A glycine in an exposed helix is the most distinctive residue of this site on a bacterial STAS domain-containing protein. With no side chain, it leaves a shallow hollow beside an isoleucine and a lysine.

The target sequence is: MNYSYEAAGGSLLFRISGDLTMFNVSRLVEGITRAWGENSARQVVLYGDDVSLIDSAAFGMLIKAHAGLLEDGGRICFIGLRPHILSALQQLHLDETLRVYDSLAEASEDSLPLRPLNGGRGQRAIEL

The starting binder, a 65-residue miniprotein, is: DLFGLTRQEIRDLLPEDMEALFLPAEGGYKLFVFRDPYFKVTFVPSDSSKEEVIKKIRRHVKELQ

Folding the sequences together gives this model.
């Protein structure tokens, strides 16, 4: 698994290739955490077009990272997932938590990020 | 406090190798219980009682052991 990122327009844009598994996802999460701490951003965007596999353990670790960002008013989302990976996300009931978009414009315009909890659709973490 | 549960009360329901997370969702929260690399997720309606939430946490703890 390889990744790189760039900061653009309030987003941290991660391009990922290979497999995301229980054996390597922590390295990506550490990279996301570092990039988030070093930049002023409103979201982390994962480009998933070149990702061949995401196992359930990797999804779980991404959910934890996402929850951590929600505490700072951010989030993690995807642009592009291969159909079998999108199906796996849906079977795990994670598709409303880790949102998937067709473009950066769509991701930036979505009404879910940074919404207050009283709006009913906000993704604000309450972590213990 | 969430559903009348303090952070310490939730921590006390969990073994040392587990953690819980509530993420907002339509009509309530998604409750995650993690025992890395495994997790369980369930929906918790906004109007759930404290006792109902405790039962859901305990069920997931049991499933992950």
């Amino acid at each position: 698994m390889n990744y790189s990122y760039e900061a653009a327009g309030g987003s941290l844009l991660f391009r990922i290739s290979g497999d995301l598994t229980m054996f390597n996802v922590s390295r990506l999460v550490e990279g996301i955490t570092r990039a988030w701490g070093e930049n002023s951003a409103r979201q982390v965007v994962l480009y998933g077009d070149d990702v061949s596999l995401i196992d359930s353990a990797a999804f779980g670790m991404l959910i934890k990272a996402h929850a951590g960002l929600l505490e700072d008013g951010g989030r993690i989302c995807f642009i592009g997932l291969r159909p079998h990976i999108l199906s796996a996300l849906q079977q795990l009931h994670l598709d409303e938590t880790l949102r998937v978009y067709d473009s950066l414009a769509e991701a930036s315009e979505d009404s879910l990020p940074l919404r207050p909890l009283n709006g009913g659709r906000g993704q604000r973490a309450i972590e213990l | 406090d969430l559903f009348g549960l303090t952070r310490q009360e939730i921590r006390d329901l969990l073994p040392e190798d587990m953690e819980a997370l509530f993420l907002p969702a339509e009509g309530g929260y998604k409750l995650f219980v993690f025992r890395d690399p495994y997790f369980k997720v369930t929906f918790v309606p906004s109007d759930s009682s404290k006792e109902e939430v405790i039962k859901k946490i305990r069920r997931h703890v049991k499933e992950l052991q």

All structures here are models of the complex, and every binding outcome is a prediction drawn from them, with nothing measured.

The glycine is target Gly60. Binder Phe32, Phe34 and Phe39 cover the patch it forms with Ile63, Lys64 and Leu94, while the binder's first strand runs along the target's C-terminal tail. Changes are always in the binder, and each variant is built on and compared with the current lead, initially the starting design.

R7Q with F34H sharply reduces predicted binding. Arg7 rested on target Leu128, and Phe34 on target Gly60, Ile63 and Lys64. The variant has no reliable docked position, so its contacts cannot be read, though a smaller, more polar ring may suit that patch poorly.

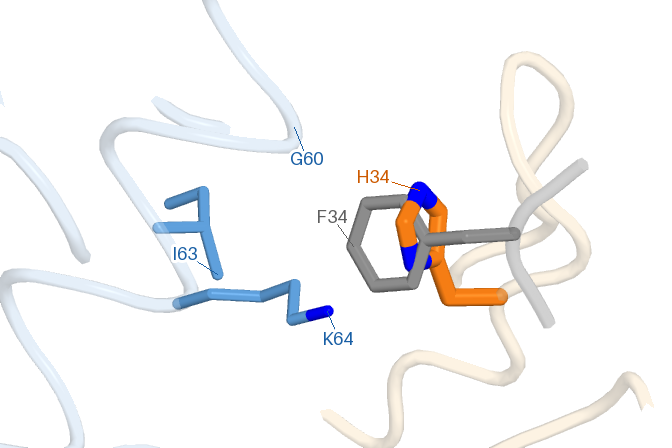
F34H beside target Gly60, Ile63 and Lys64, with the old side chain gray, the new one orange and target residues blue. In every panel, a dashed line is a polar contact in that particular model; the text goes by what most predictions agree on, which may be fewer bonds.

K30L and F39L together also reduce predicted binding greatly. Lys30 hydrogen-bonded to the backbone of target His93, which a leucine side chain cannot do, and Phe39 covered target Gly60 and Leu94. The model finds no convincing placement, and either change could be responsible.

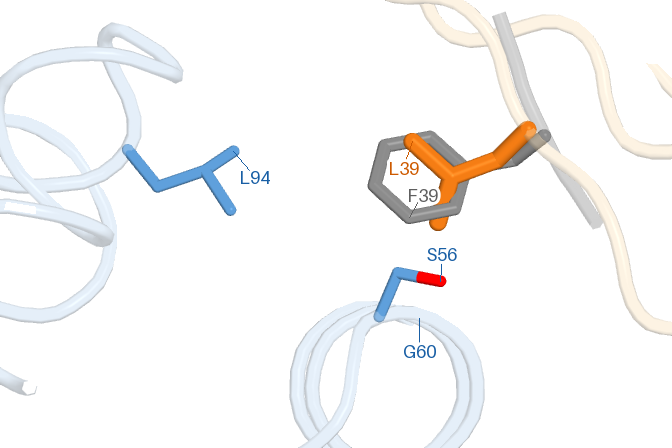
F39L with target Ser56, Gly60 and Leu94.

With L21Y and F34E, predicted binding falls steeply. Leu21 lay against target Ala67 and Glu127. The new arrangement is uncertain, but tyrosine may crowd that space, and glutamate puts a charge where Phe34 covered a largely nonpolar surface.

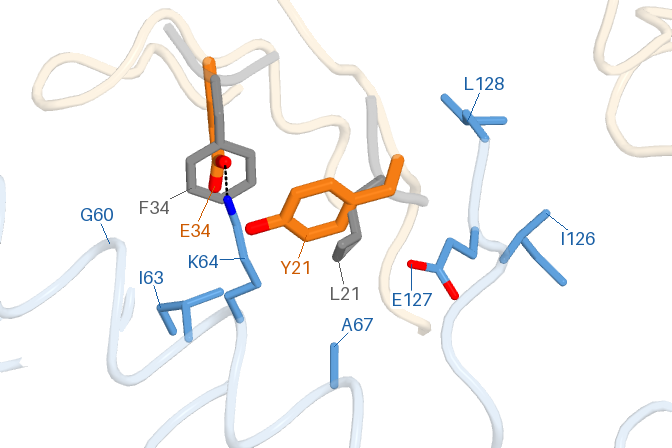
L21Y and F34E near target Gly60, Lys64, Ala67 and Glu127.

Pairing A20M with F34N gives another large predicted reduction. Ala20 only grazed target Leu128, and asparagine offers little of the surface that Phe34 laid on the helix. Again, no dependable complex emerges.

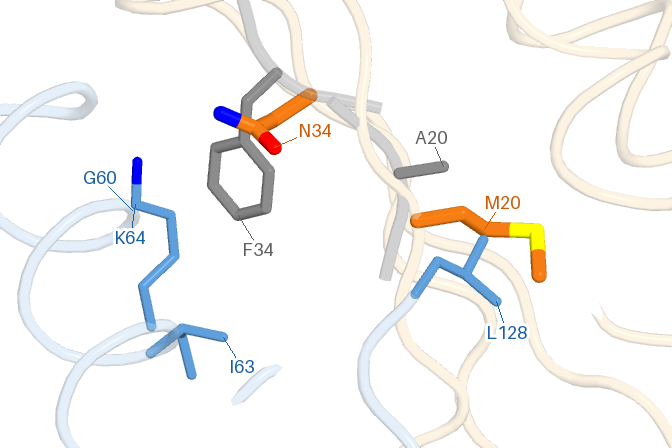
F34N and A20M with target Gly60, Ile63, Lys64 and Leu128.

A25E with E26R improves predicted binding, and this variant becomes the current lead. Neither loop position held a steady contact before. Now Glu25 brushes target Glu96 and Thr97, while Arg26 still has no consistent partner. A positive charge in the vicinity of Glu96 might help, but the contacts do not explain the gain.

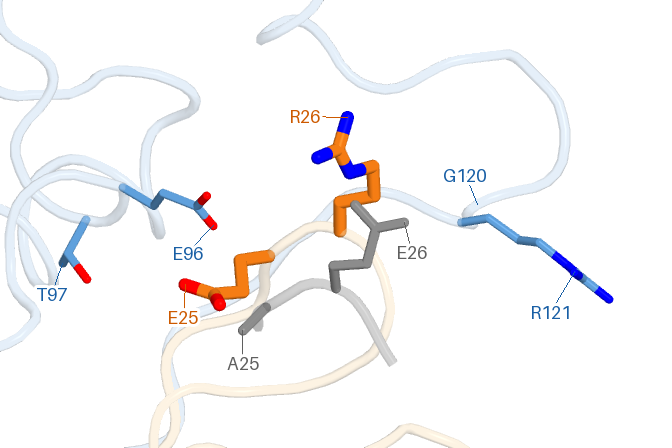
A25E and E26R near target Glu96, Thr97 and Arg121.

D1S and T6S leave predicted binding essentially unchanged. Neither position engages the target before or after, and the changes are not kept.

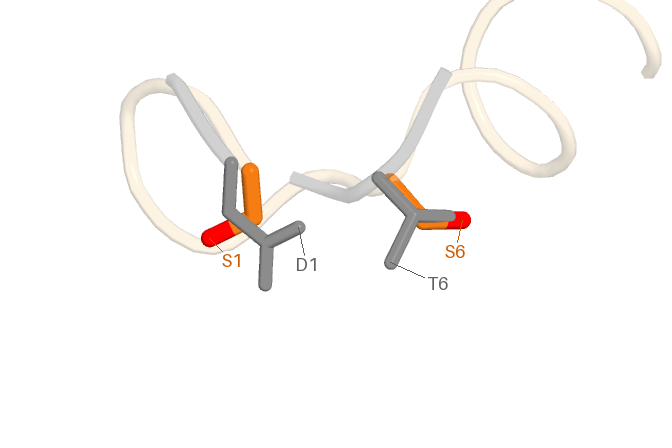
D1S and T6S, with no target residue close enough to draw.

Predicted binding is much reduced by F32Y with F34V, and the binder no longer docks reliably. Phe32 sat on target Ile63 and Leu94, where an added hydroxyl may be awkward to bury. Valine is probably too short to replace Phe34 over Gly60 and Lys64.

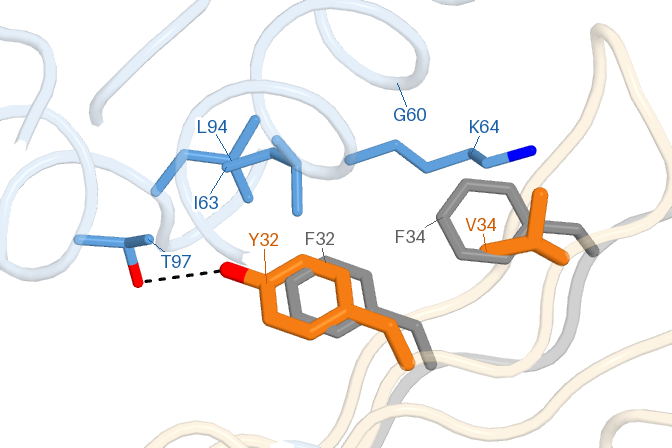
F32Y and F34V facing target Gly60, Ile63, Lys64 and Leu94.

F22Y plus F34L brings a large drop in predicted binding. Tyr22 keeps the backbone hydrogen bond to target Ile126 and adds contact with Leu128. Leu34 still reaches target Lys64 but leaves Gly60, suggesting that hydrophobicity alone cannot replace a flat ring. Binder Arg7 and Leu21 also lose their contacts with the tail.

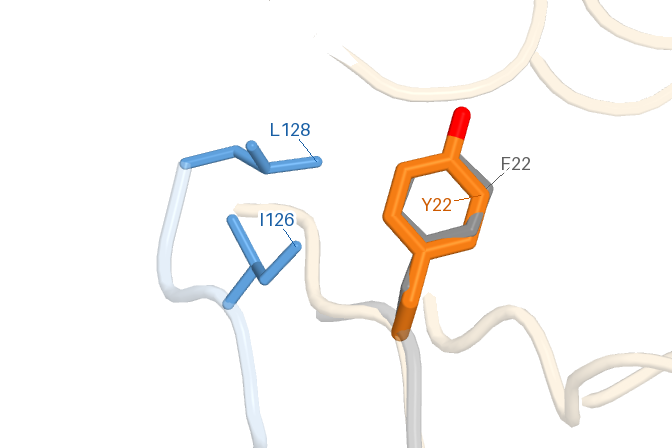
F22Y beside target Ile126 and Leu128.

For A20V with L21G, the prediction is a severe reduction. Ala20 in the current lead makes a backbone hydrogen bond to target Leu128, and Leu21 contacts Ala67 and Glu127. Both replacements merely skim the tail, and binder Leu2 and Phe22 let go of target Ile126. Glycine removes packing and adds flexibility, which plausibly loosens the strand pairing.

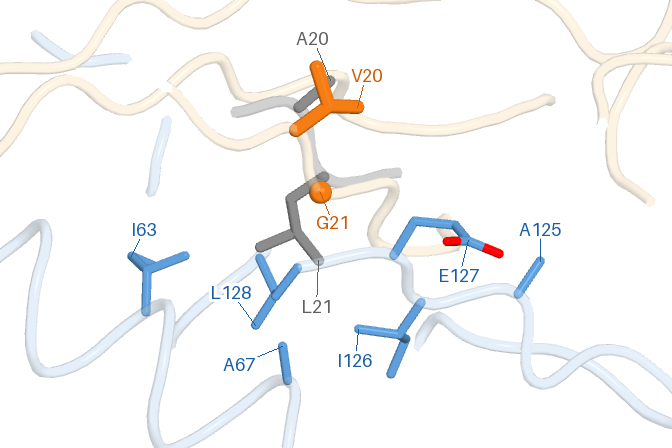
L21G and A20V near target Ala67, Ile126, Glu127 and Leu128.

L23Q and F34Y reduce predicted binding heavily. Leu23 lay on target Ala67 and Ala125, whereas the polar Gln23 meets Thr97. Tyr34 retains the contacts with Gly60 and Lys64 and hydrogen-bonds to the Gly60 backbone, but the binder shifts and loses tail contacts at its Leu2, Ala20 and Leu21. A new hydrogen bond need not mean a better fit.

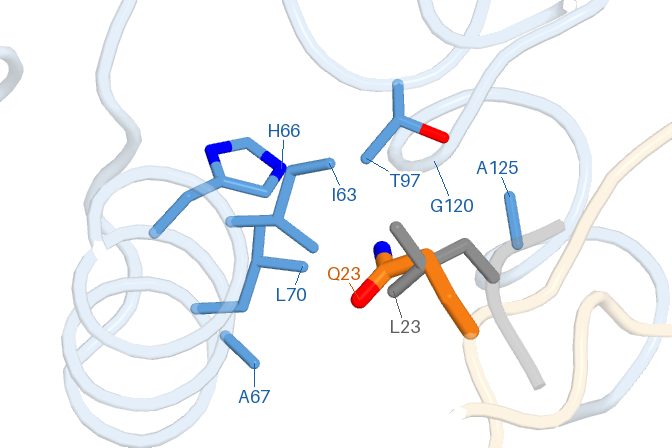
L23Q among target Ala67, Thr97 and Ala125.

Combining K30I with H60L leaves predicted binding far weaker. Ile30 gives up the hydrogen bond to target His93 and only glances off Thr97. Binder position 60 has no steady target contact with either residue, so any effect there is probably indirect.

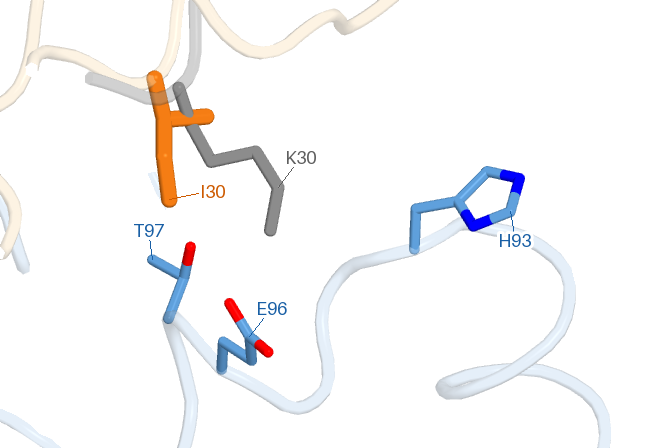
K30I near target His93, Glu96 and Thr97.

With E19D and E25Q, predicted binding holds about level. The shorter Asp19 loses the salt bridge to target Lys64, while Gln25 gains a hydrogen bond to target Glu96. These effects may cancel, or both may be small. The current lead stays.

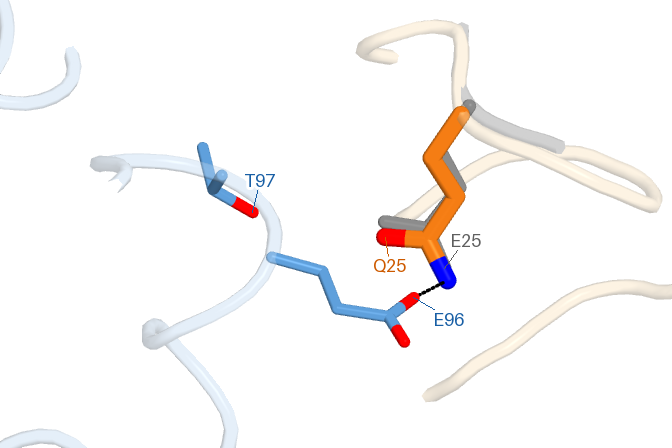
E25Q next to target Glu96 and Thr97.

L2S with K30M reduces predicted binding. Ser2 loses the packing of Leu2 on target Ile126, and Met30 leans on His93 instead of hydrogen-bonding to it. The binder shifts, bringing its Glu25 against target Glu96 and Thr97 and breaking the Ala20 backbone bond to Leu128.

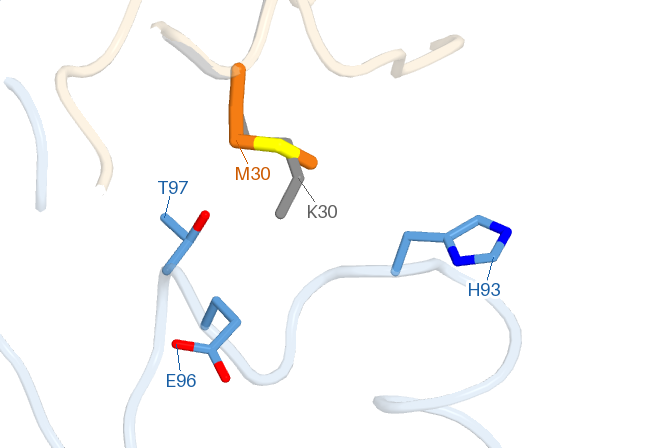
K30M with target His93, Glu96 and Thr97.

R35H and K40R make no real difference to predicted binding and are set aside. Both positions lack steady target contacts with either side chain.

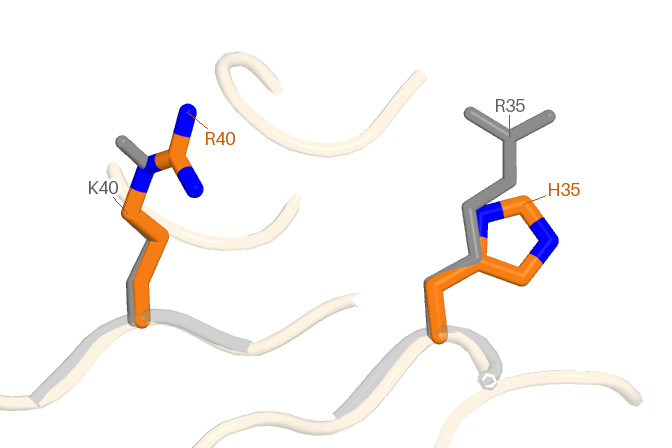
R35H and K40R, with no target residue within drawing range.

When K30M is paired with K55R, predicted binding is reduced. Met30 only lightly meets target His93 and Thr97, and a new hydrogen bond from binder Glu25 to Thr97 apparently does not make up for the one lost. Position 55 stays off the interface, so Met30 is the likelier cause in this setting.

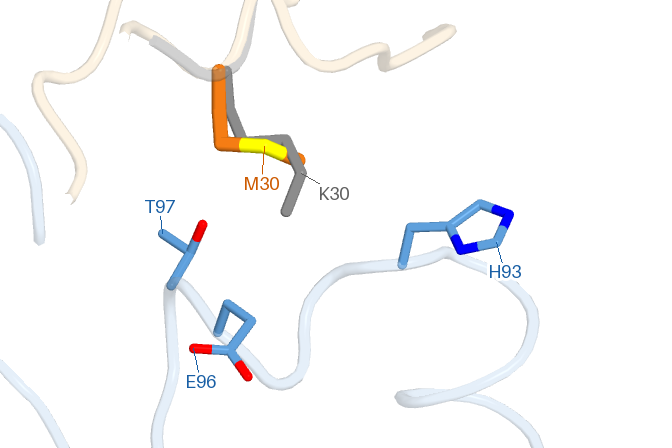
K30M close to target His93, Glu96 and Thr97.

E25A together with K30M improves predicted binding, making this the current lead. Met30 still makes only slight contact, but Ala25 settles on target Glu96, the Arg26 backbone hydrogen-bonds to that residue, and Phe32 gains Thr97. This comes despite Arg26 approaching target Arg99, and despite lost contacts at binder Arg7, Ala20 and Leu21. Removing an acid beside Glu96 may let the loop sit closer. Met30 accompanied losses while Glu25 was present, so its effect may depend on position 25, or Ala25 may simply outweigh it.

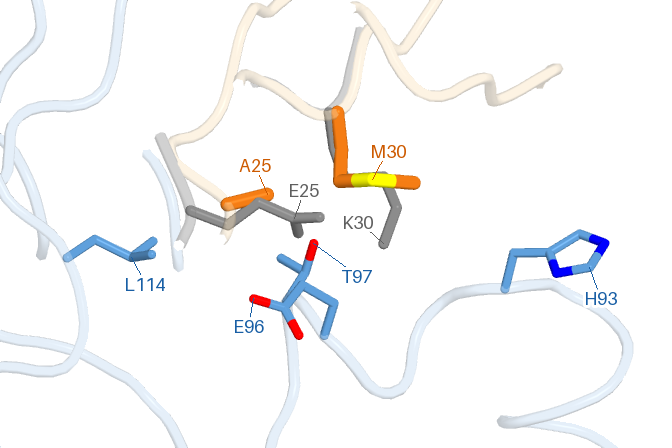
K30M and E25A near target His93, Glu96, Thr97 and Leu114.

A25M with F34Y produces a large reduction in predicted binding. Met25 still touches target Glu96, and Tyr34 again hydrogen-bonds to the Gly60 backbone but loses Ile63. The Arg26 backbone bond and the Phe32 contact with Thr97 disappear, although Leu21 regains Ala67. Either the bulkier loop or the added hydroxyl could disturb the fit.

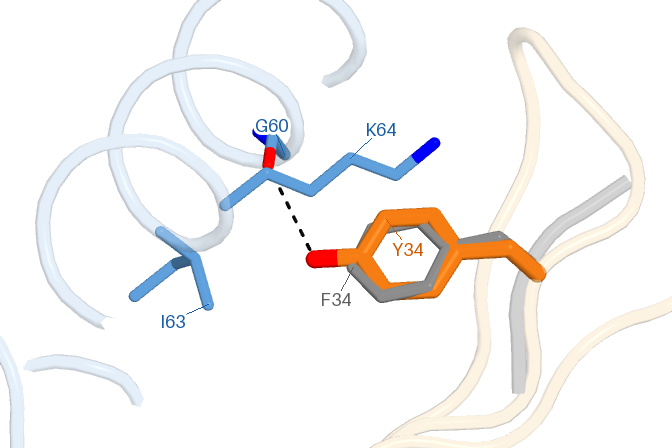
F34Y against target Gly60, Ile63 and Lys64.

The best design overall is the E25A, K30M variant, with predicted binding greatly improved over the start and a confidently modeled interface. Because position 25 returns to alanine, its only net changes are E26R and K30M. In the final model, Arg26 also forms a salt bridge with target Glu96.

Its sequence is: DLFGLTRQEIRDLLPEDMEALFLPARGGYMLFVFRDPYFKVTFVPSDSSKEEVIKKIRRHVKELQ

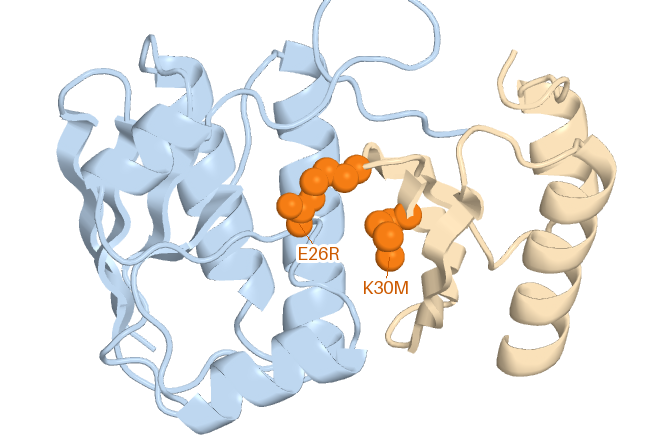
The final complex, with the target pale blue, the binder pale orange and side chains that differ from the start as orange spheres.

The predictions favor a binder that covers target Gly60, Ile63, Lys64 and Leu94 with phenylalanines at positions 32, 34 and 39. The case is strongest for Phe34: every variant replacing it fares far worse, although each carries a second change. Along the target's tail, the models favor backbone pairing of Phe22 with Ile126, supported by nonpolar side chains, with Leu2 on Ile126, Leu21 on Glu127 and Leu23 on Ala67 and Ala125. Near target Glu96, they favor a small Ala25 and a positive Arg26, with Met30 successful only in that company. Binder Glu19 and Asp36 complement target Lys64, though the Glu19 salt bridge appears dispensable. The things to avoid are polar or smaller replacements for the phenylalanines, glycine in the pairing strand, and leucine or isoleucine at position 30, each seen only in pairs of changes that greatly reduce predicted binding.